The target was the Vibrio flagellar rod protein FlaI.

Target sequence: MHLRSEFEQLLDVFCEVNHNMSDCLIQEEIDTEEITSLVDTREQLLQKLLQLISQNGQLASLDKWQNAIEETQAIAGLMQEKTNQIGLSLRKYQHGKRSVQQYRKFI

Starting nanobody (VHH) binder, numbered sequentially along the chain: EVKLVESGGGLVQPGGSLRLSCAASGFTFRSIIVGWYRQTPGKQRDLVADILSPALLTYGDSVKGRFTISRDNTKNTVYLQMNSLKPEDTAVYYCARTRRLGSPEGAYWGQGTQVTVSS

Predicted complex (target, then binder):
């Protein structure tokens, strides 16, 4: 599998996880087990995506990657909003936000 | 409700092949880790293989090169192609949905399917 093809396949899954997280977070009752599982999955995808970018930095210039960064930021904001509103601590589940922000500095 | 249904187990001679299937429901299939573990009597369930995507998967050391895990997201199904089967592959094979590749932590388990490799 070519490096770019591998990256795009993983990025498709990463974006689907973000979509599922958004759907979970807009519910009247948030399923904390489901959001925990989605965060764990997204973290694993992110680590592999960043590994691939380290092999070919031009992957970070793809529009789909940049859009995924923006989606991740929006979800991190939604998680923060929901934490403040219902008193749940979701701080331990925001690993993806920090990792993506580190790479945003170099774009 | 999470539901994992295994199929494809059976009796096969050494050197033979089997293909296991795990049909999943109750989850958004494309964003979950699904895999196969196996257990012999008196032992813990050992990782055989798990998959999130073709580019992000794990194999147990004893099955590398002989087994292939794959997923078909249109059928919500994970497959385990088992080639070059050996008597030591005899076990109950469980489909599992897990939180992390390579780990059974937090797993939802199927009922299992028996694979027996003997002459």
């Amino acid at each position: 599998m070519h490096l770019r093809s591998e990256f795009e396949q993983l990025l498709d899954v990463f974006c689907e996880v973000n979509h599922n997280m958004s759907d979970c977070l807009i519910q009247e009752e948030i399923d904390t087990e489901e959001i925990t599982s989605l965060v764990d999955t997204r973290e694993q995808l992110l680590q592999k995506l960043l590994q691939l970018i380290s092999q070919n930095g031009q992957l970070a210039s793809l529009d789909k990657w940049q859009n995924a960064i923006e989606e991740t930021q929006a979800i991190a904001g939604l998680m923060q909003e929901k934490t403040n509103q219902i008193g749940l601590s979701l701080r331990k589940y925001q690993h993806g936000k920090r990792s993506v922000q580190q790479y945003r500095k170099f774009i | 409700e999470v539901k994992l249904v295994e199929s494809g187990g059976g009796l096969v001679q050494p050197g033979g092949s089997l293909r296991l299937s795990c049909a999943a429901s109750g989850f958004t299939f494309r964003s979950i880790i699904v895999g196969w573990y196996r257990q012999t009597p008196g032992k813990q369930r050992d990782l055989v293989a798990d998959i999130l995507s073709p580019a992000l998967l794990t194999y147990g050391d004893s099955v590398k090169g002989r087994f292939t895990i794959s997923r078909d997201n249109t059928k919500n199904t994970v497959y385990l192609q088992m080639n070059s089967l050996k008597p030591e592959d005899t076990a109950v094979y469980y489909c599992a949905r897990t939180r992390r590749l390579g780990s059974p932590e937090g797993a939802y388990w199927g009922q299992g399917t028996q694979v027996t490799v003997s002459s």

All structures and outcomes here were computed predictions, and none was measured.

## Mutant 1

S31L, in CDR1, gave a large predicted gain over the starting design. Binder Ser31 had touched target Val17 and hydrogen-bonded to Asn20. Leucine gave up that bond but lay against Glu16, Val17, Asn20 and Leu38, while its backbone bonded to Thr41. In this pose, covering the nonpolar Val17 and Leu38 probably outweighed the lost bond. This mutant became the current lead.

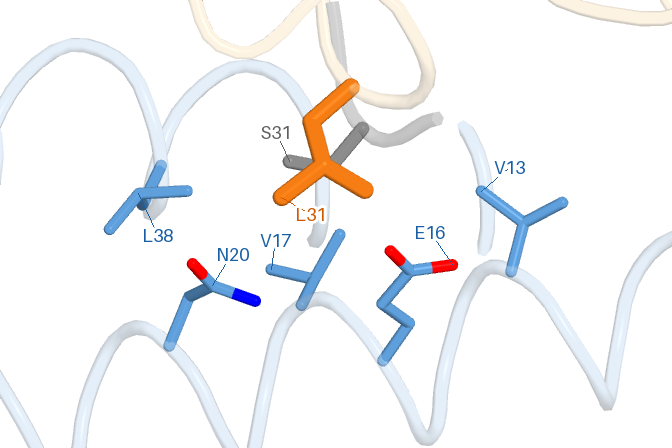
S31L, with the old side chain in gray, the new one in orange, and target Val13, Glu16, Val17, Asn20 and Leu38 in blue. Only one of the repeated predictions is pictured each time, with dashes for its possible hydrogen bonds; the text follows the consensus of the predictions, so the two can differ.

## Mutant 2

A55S, in CDR2, left the prediction essentially unchanged. Alanine had touched target Glu6 and Leu10; serine hydrogen-bonded to Glu6 but lost Leu10, perhaps an even trade. The current lead stayed.

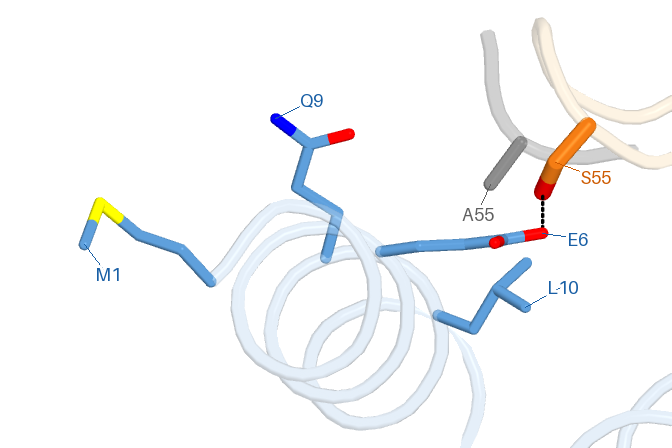
A55S near target Glu6, Gln9 and Leu10.

## Mutant 3

I32Y, in CDR1, outperformed the current lead in silico and was kept. Isoleucine had made no consistent contact, whereas the larger tyrosine reached target Ser37. The added packing apparently outweighed the loss of binder Arg97's hydrogen bond to that serine.

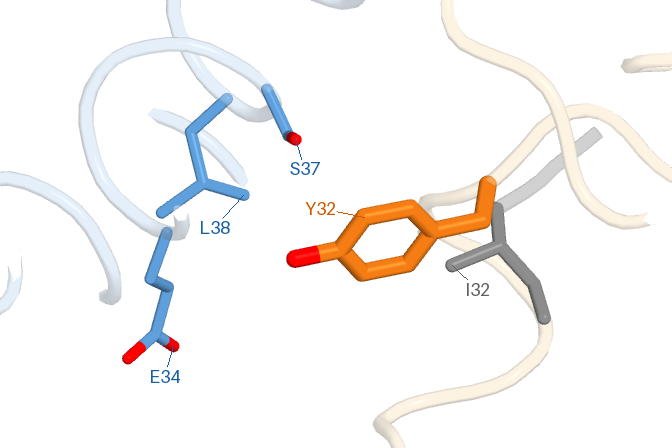
I32Y beside target Glu34, Ser37 and Leu38.

## Mutant 4

S53Y+R100N came out far behind in the prediction and was dropped. In CDR2, Tyr53 gained contact with target Gln9 and Leu10, hydrogen-bonding to the former. In CDR3, Asn100 bonded to target Gln44 but lacked arginine's salt bridges to Asp40 and Glu43. Binder Ala55 and Leu56 also left target Glu6 and Leu45, respectively. Lost charge pairing and a disturbed CDR2 were both plausible causes.

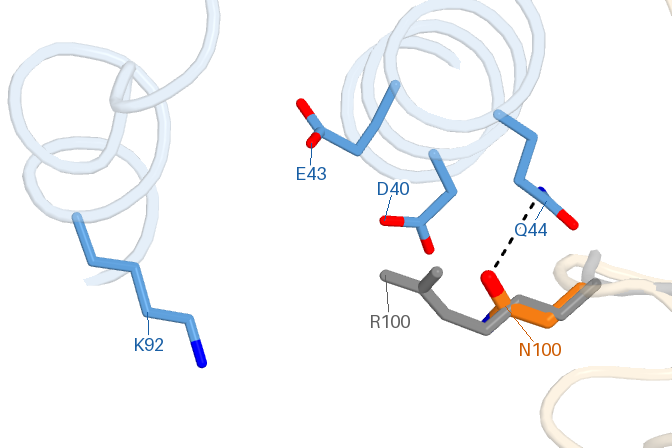
R100N near target Asp40, Glu43 and Gln44.

## Mutant 5

Y32L+L101H was strongly disfavored by the calculation and set aside. Binder Leu32 still touched target Ser37, and His101 in CDR3 kept the backbone hydrogen bond to target Gln44. The contacts did not explain the loss.

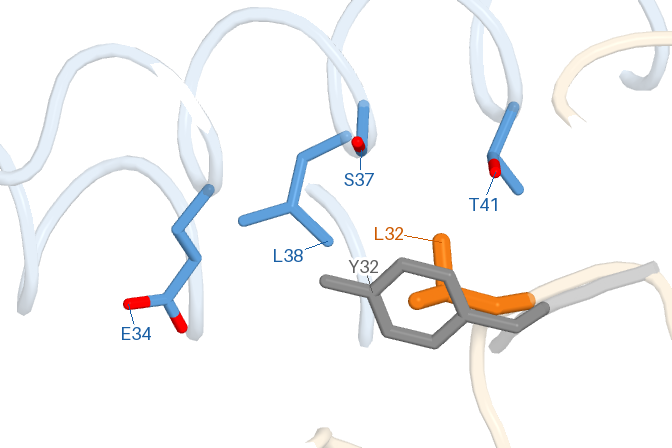
Y32L beside target Glu34, Ser37, Leu38 and Thr41.

## Mutant 6

R100S underperformed in silico and was not kept. Serine lost the salt bridges to target Asp40 and Glu43 and only grazed Gln44. This single mutation suggested that a long, positively charged side chain suited this acidic stretch of helix.

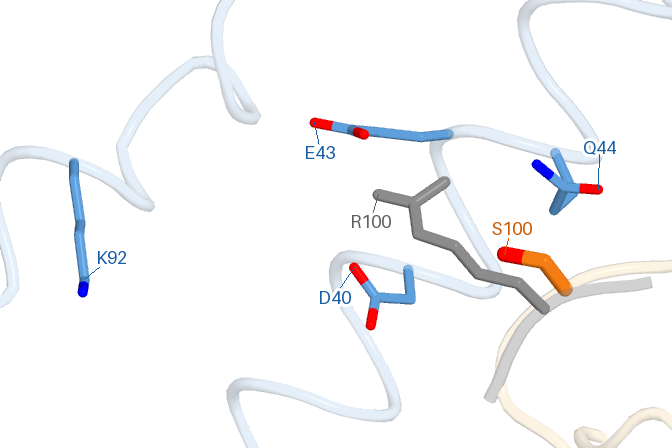
R100S near target Asp40, Glu43 and Gln44.

## Mutant 7

T28V+L31G+L56P+R97Y brought a large predicted loss and was discarded. The binder could not be placed reliably, so its new contacts were unknown. Its Thr28 and Arg97 had only brushed the target, but Leu31 had covered target Val17, and Leu56 had rested against target Leu45 and Lys48. Glycine and proline may have removed that packing and altered the loops.

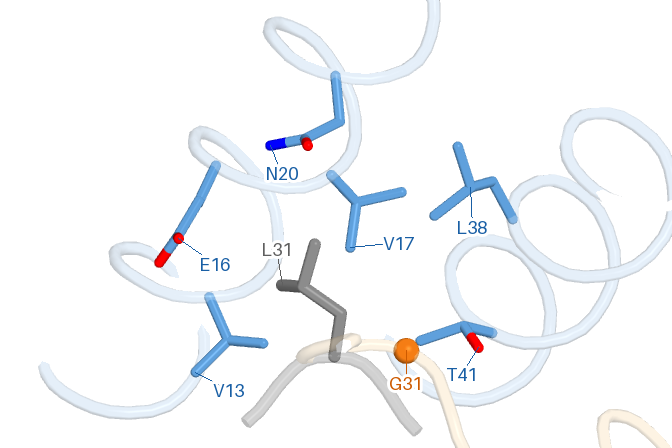
L31G laid onto the earlier design's pose, near target Glu16, Val17, Asn20 and Thr41.

## Mutant 8

R30Y+L56F+R100E+L101I was predicted to bind far more weakly and was dropped. Tyr30, in CDR1, lost arginine's salt bridge to target Glu16. Binder Glu100 lost those to target Asp40 and Glu43, which it may have repelled. Binder Phe56 exchanged target Leu45 for Leu10 and Gln44, while binder Ile101 kept the backbone bond to Gln44. The charge changes were likely contributors, though not isolated.

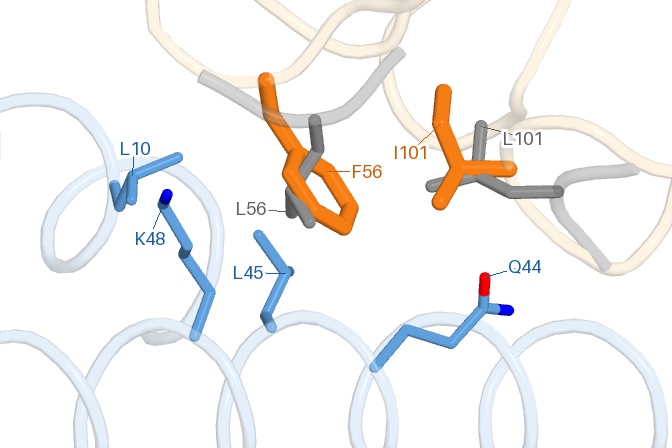
L56F and L101I with target Leu10, Gln44, Leu45 and Lys48.

## Mutant 9

L31Y+A55K+L56D+R99H fell far behind in the prediction, and the current lead stayed. No dependable binding orientation emerged. Binder Asp56 would have put a charge against nonpolar target Leu45, and Tyr31 may have crowded leucine's former site. Replacing Arg99 in CDR3 also removed a salt-bridge partner of target Asp40. These possibilities could not be separated.

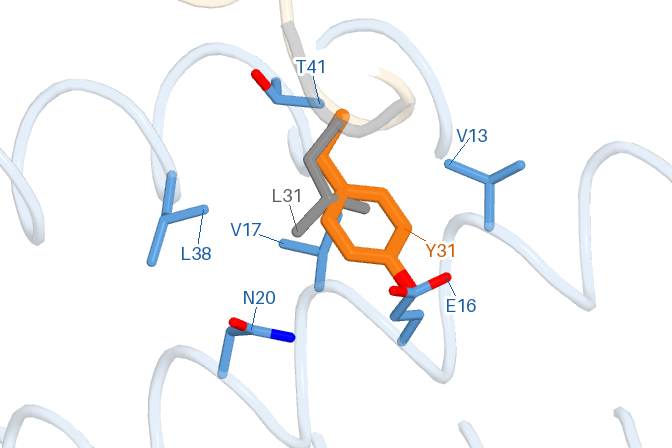
L31Y laid onto the earlier design's pose, near target Val17, Asn20 and Leu38.

## Mutant 10

R30K+A55S was favored by the calculation, and both mutations were carried forward. Binder Lys30 preserved the salt bridge to target Glu16, and Ser55 added a hydrogen bond to target Glu6. A55S had been neutral in an earlier background and R30K was not tested alone, so the source of the gain remained uncertain.

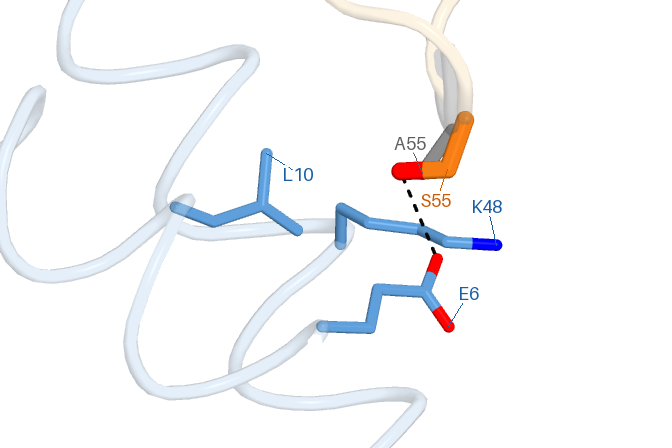
A55S with target Glu6, Leu10 and Lys48.

## Mutant 11

L56F produced a large predicted loss and was not kept. The ring retained target Lys48 but left Leu45 for Leu10 and Gln44, and binder Arg99 lost its salt bridge to target Asp40. In this pose, the extra bulk seemed to disturb the interface beyond CDR2.

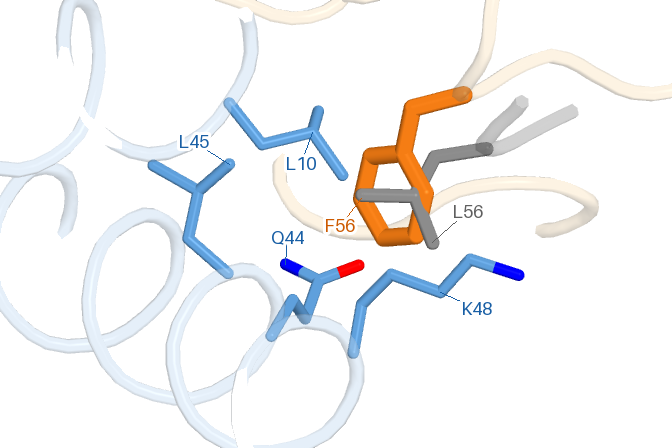
L56F among target Leu10, Gln44, Leu45 and Lys48.

## Mutant 12

L52F+S55A came out about level in the prediction, leaving the current lead in place. In CDR2, Leu52 had touched target Thr41 and Leu45; phenylalanine met Val13, Val17 and Thr41. Binder Ala55 exchanged target Glu6 for Gln9. The pose shifted, with binder Lys30 and Leu31 leaving target Glu16 as CDR1 engaged Glu34. Gains and losses apparently balanced.

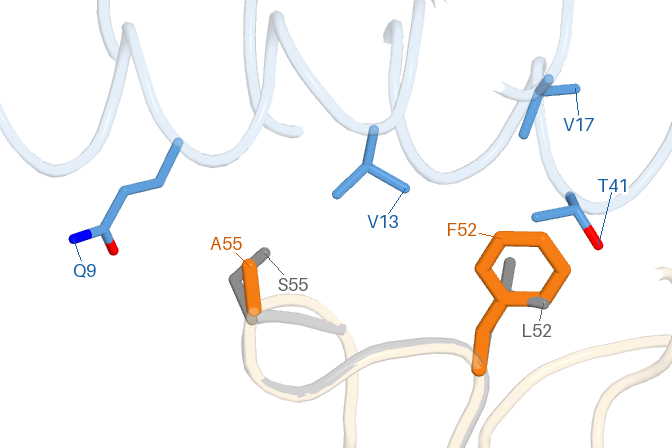
L52F and S55A near target Gln9, Val13, Val17 and Thr41, with the old binder laid onto the new pose.

## Mutant 13

L52F alone underperformed in silico and was dropped. The ring added target Val13 to Thr41 and Leu45, but binder Leu56 lost its hold on Leu45. Comparison with mutant 12 suggested that Phe52 was better accommodated when the pose shifted.

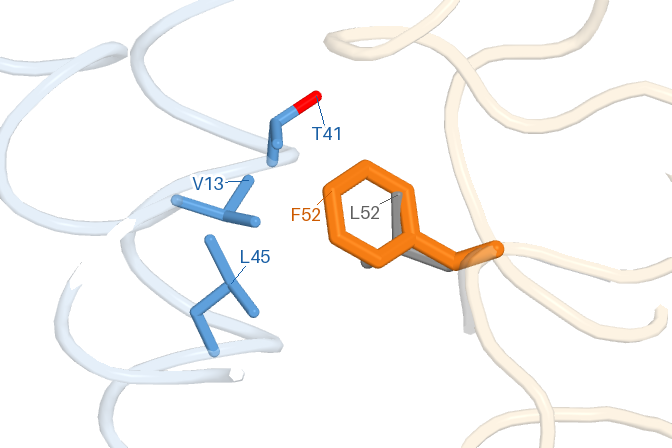
L52F beside target Val13, Thr41 and Leu45.

## Mutant 14

L31S+L52F+L56F+R99H was predicted to bind more tightly and became the current lead. The binder shifted, setting Phe52 against target Val13, Glu16, Val17 and Thr41, and Phe56 against target Val13, Thr41, Gln44, Leu45 and Lys48. Binder His99 gave up the salt bridge to target Asp40 but hydrogen-bonded to Ser37 and, through the backbone, to Thr41. Binder Ser31 and Thr28 bonded to target Glu34. Binder Lys30 moved from target Glu16 to Asn20, and Ser55 lost its bond to target Glu6.

Each phenylalanine had been disfavored alone, and serine had trailed leucine at position 31. The mutations therefore seemed to depend on one another, probably through the new pose.

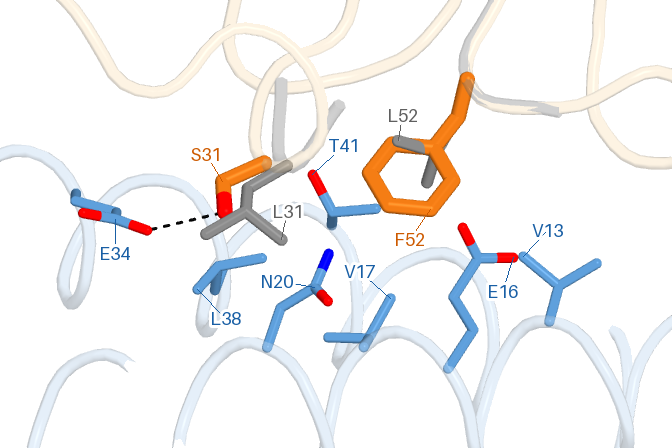
L31S and L52F near target Val13, Val17, Glu34 and Leu38, with the old binder laid onto the new pose.

## Mutant 15

F56Y made no appreciable difference in silico and was not adopted. Tyrosine kept target Val13, Leu45 and Lys48, exchanged Thr41 for Leu10, and hydrogen-bonded to Gln44. In CDR3, Tyr108 lost its packing against target Glu33. The added hydroxyl appeared tolerated but unnecessary.

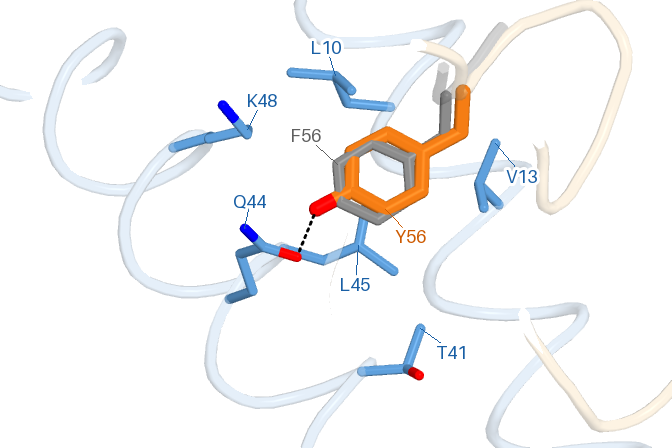
F56Y among target Leu10, Val13, Gln44, Leu45 and Lys48.

## Mutant 16

T28R+Y32R+S53Y+S55G was heavily disfavored by the calculation and discarded. Binder Arg28 and Arg32 formed salt bridges to target Glu34 and Glu33, respectively; Tyr53 reached target Val13, and Gly55 made little contact. However, Tyr32's bond to the target backbone was gone, and binder Lys30 lost target Asn20 and Asp23. The new charge pairs apparently did not make up for what was disrupted.

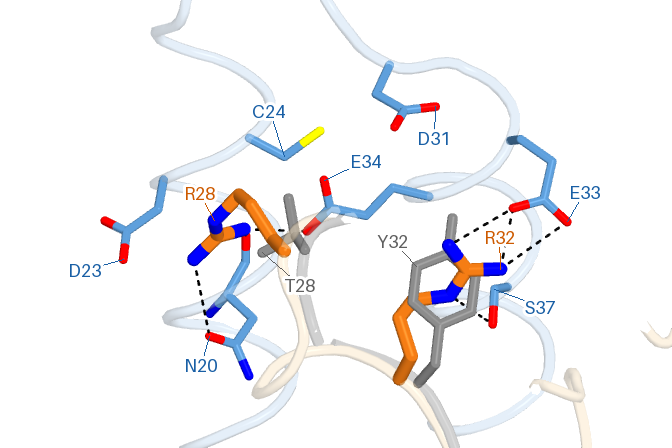
Y32R and T28R near target Asp23, Glu33, Glu34 and Ser37.

## Mutant 17

Y32F+S53R+F56Y+H99F gave a large predicted loss and was dropped. Binder Arg53 gained a salt bridge to target Glu16, while Tyr56 lost target Val13 and Gln44. Binder Phe32 and Phe99 still touched the helix but lacked their predecessors' hydrogen bonds to target Glu34, Ser37 and Thr41. Binder Lys30 again lost target Asn20 and Asp23. Since F56Y alone had been neutral, the missing polar contacts were a plausible cause.

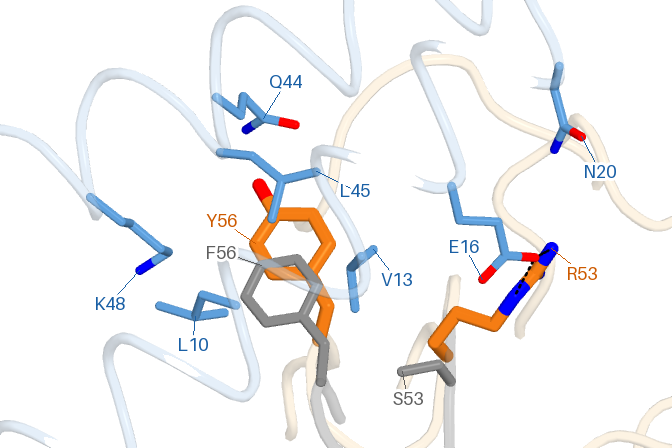
F56Y and S53R with target Val13, Glu16, Leu45 and Lys48.

## Overall best design

Mutant 14 ranked highest and came out far ahead of the start in the prediction, with a confidently modelled interface. It differed from the start by R30K+I32Y+L52F+A55S+L56F+R99H.

Final sequence: EVKLVESGGGLVQPGGSLRLSCAASGFTFKSYIVGWYRQTPGKQRDLVADIFSPSFLTYGDSVKGRFTISRDNTKNTVYLQMNSLKPEDTAVYYCARTHRLGSPEGAYWGQGTQVTVSS

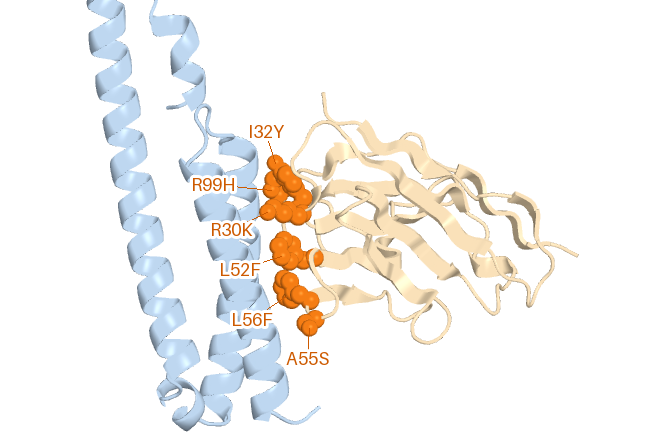
The whole final complex, with the target in pale blue, the binder in pale orange, and side chains that differ from the start as orange spheres.

## What the predictions favored

The predictions favored nonpolar packing on FlaI's helices, flanked by polar contacts. In the final pose, aromatic rings at binder positions 52 and 56 covered target Val13, Val17, Thr41 and Leu45, with phenylalanine or tyrosine acceptable at 56. In CDR1, hydroxyl-bearing Thr28, Ser31 and Tyr32 engaged target Glu34, while Lys30 paired with target Asp23. In CDR3, Arg97 and Tyr108 met target Glu33, and the hydrogen-bonding His99, the long, basic Arg100 and the Leu101 backbone lined the target helix from Ser37 to Gln44.

Preferred size depended on context: leucines at 31, 52 and 56 suited the earlier pose, whereas serine and the two rings were favored together, alongside His99. The calculations disfavored replacing Arg100 or adding either ring alone. They also disfavored combinations that put proline or aspartate at 56 or removed Tyr32, even where new salt bridges formed.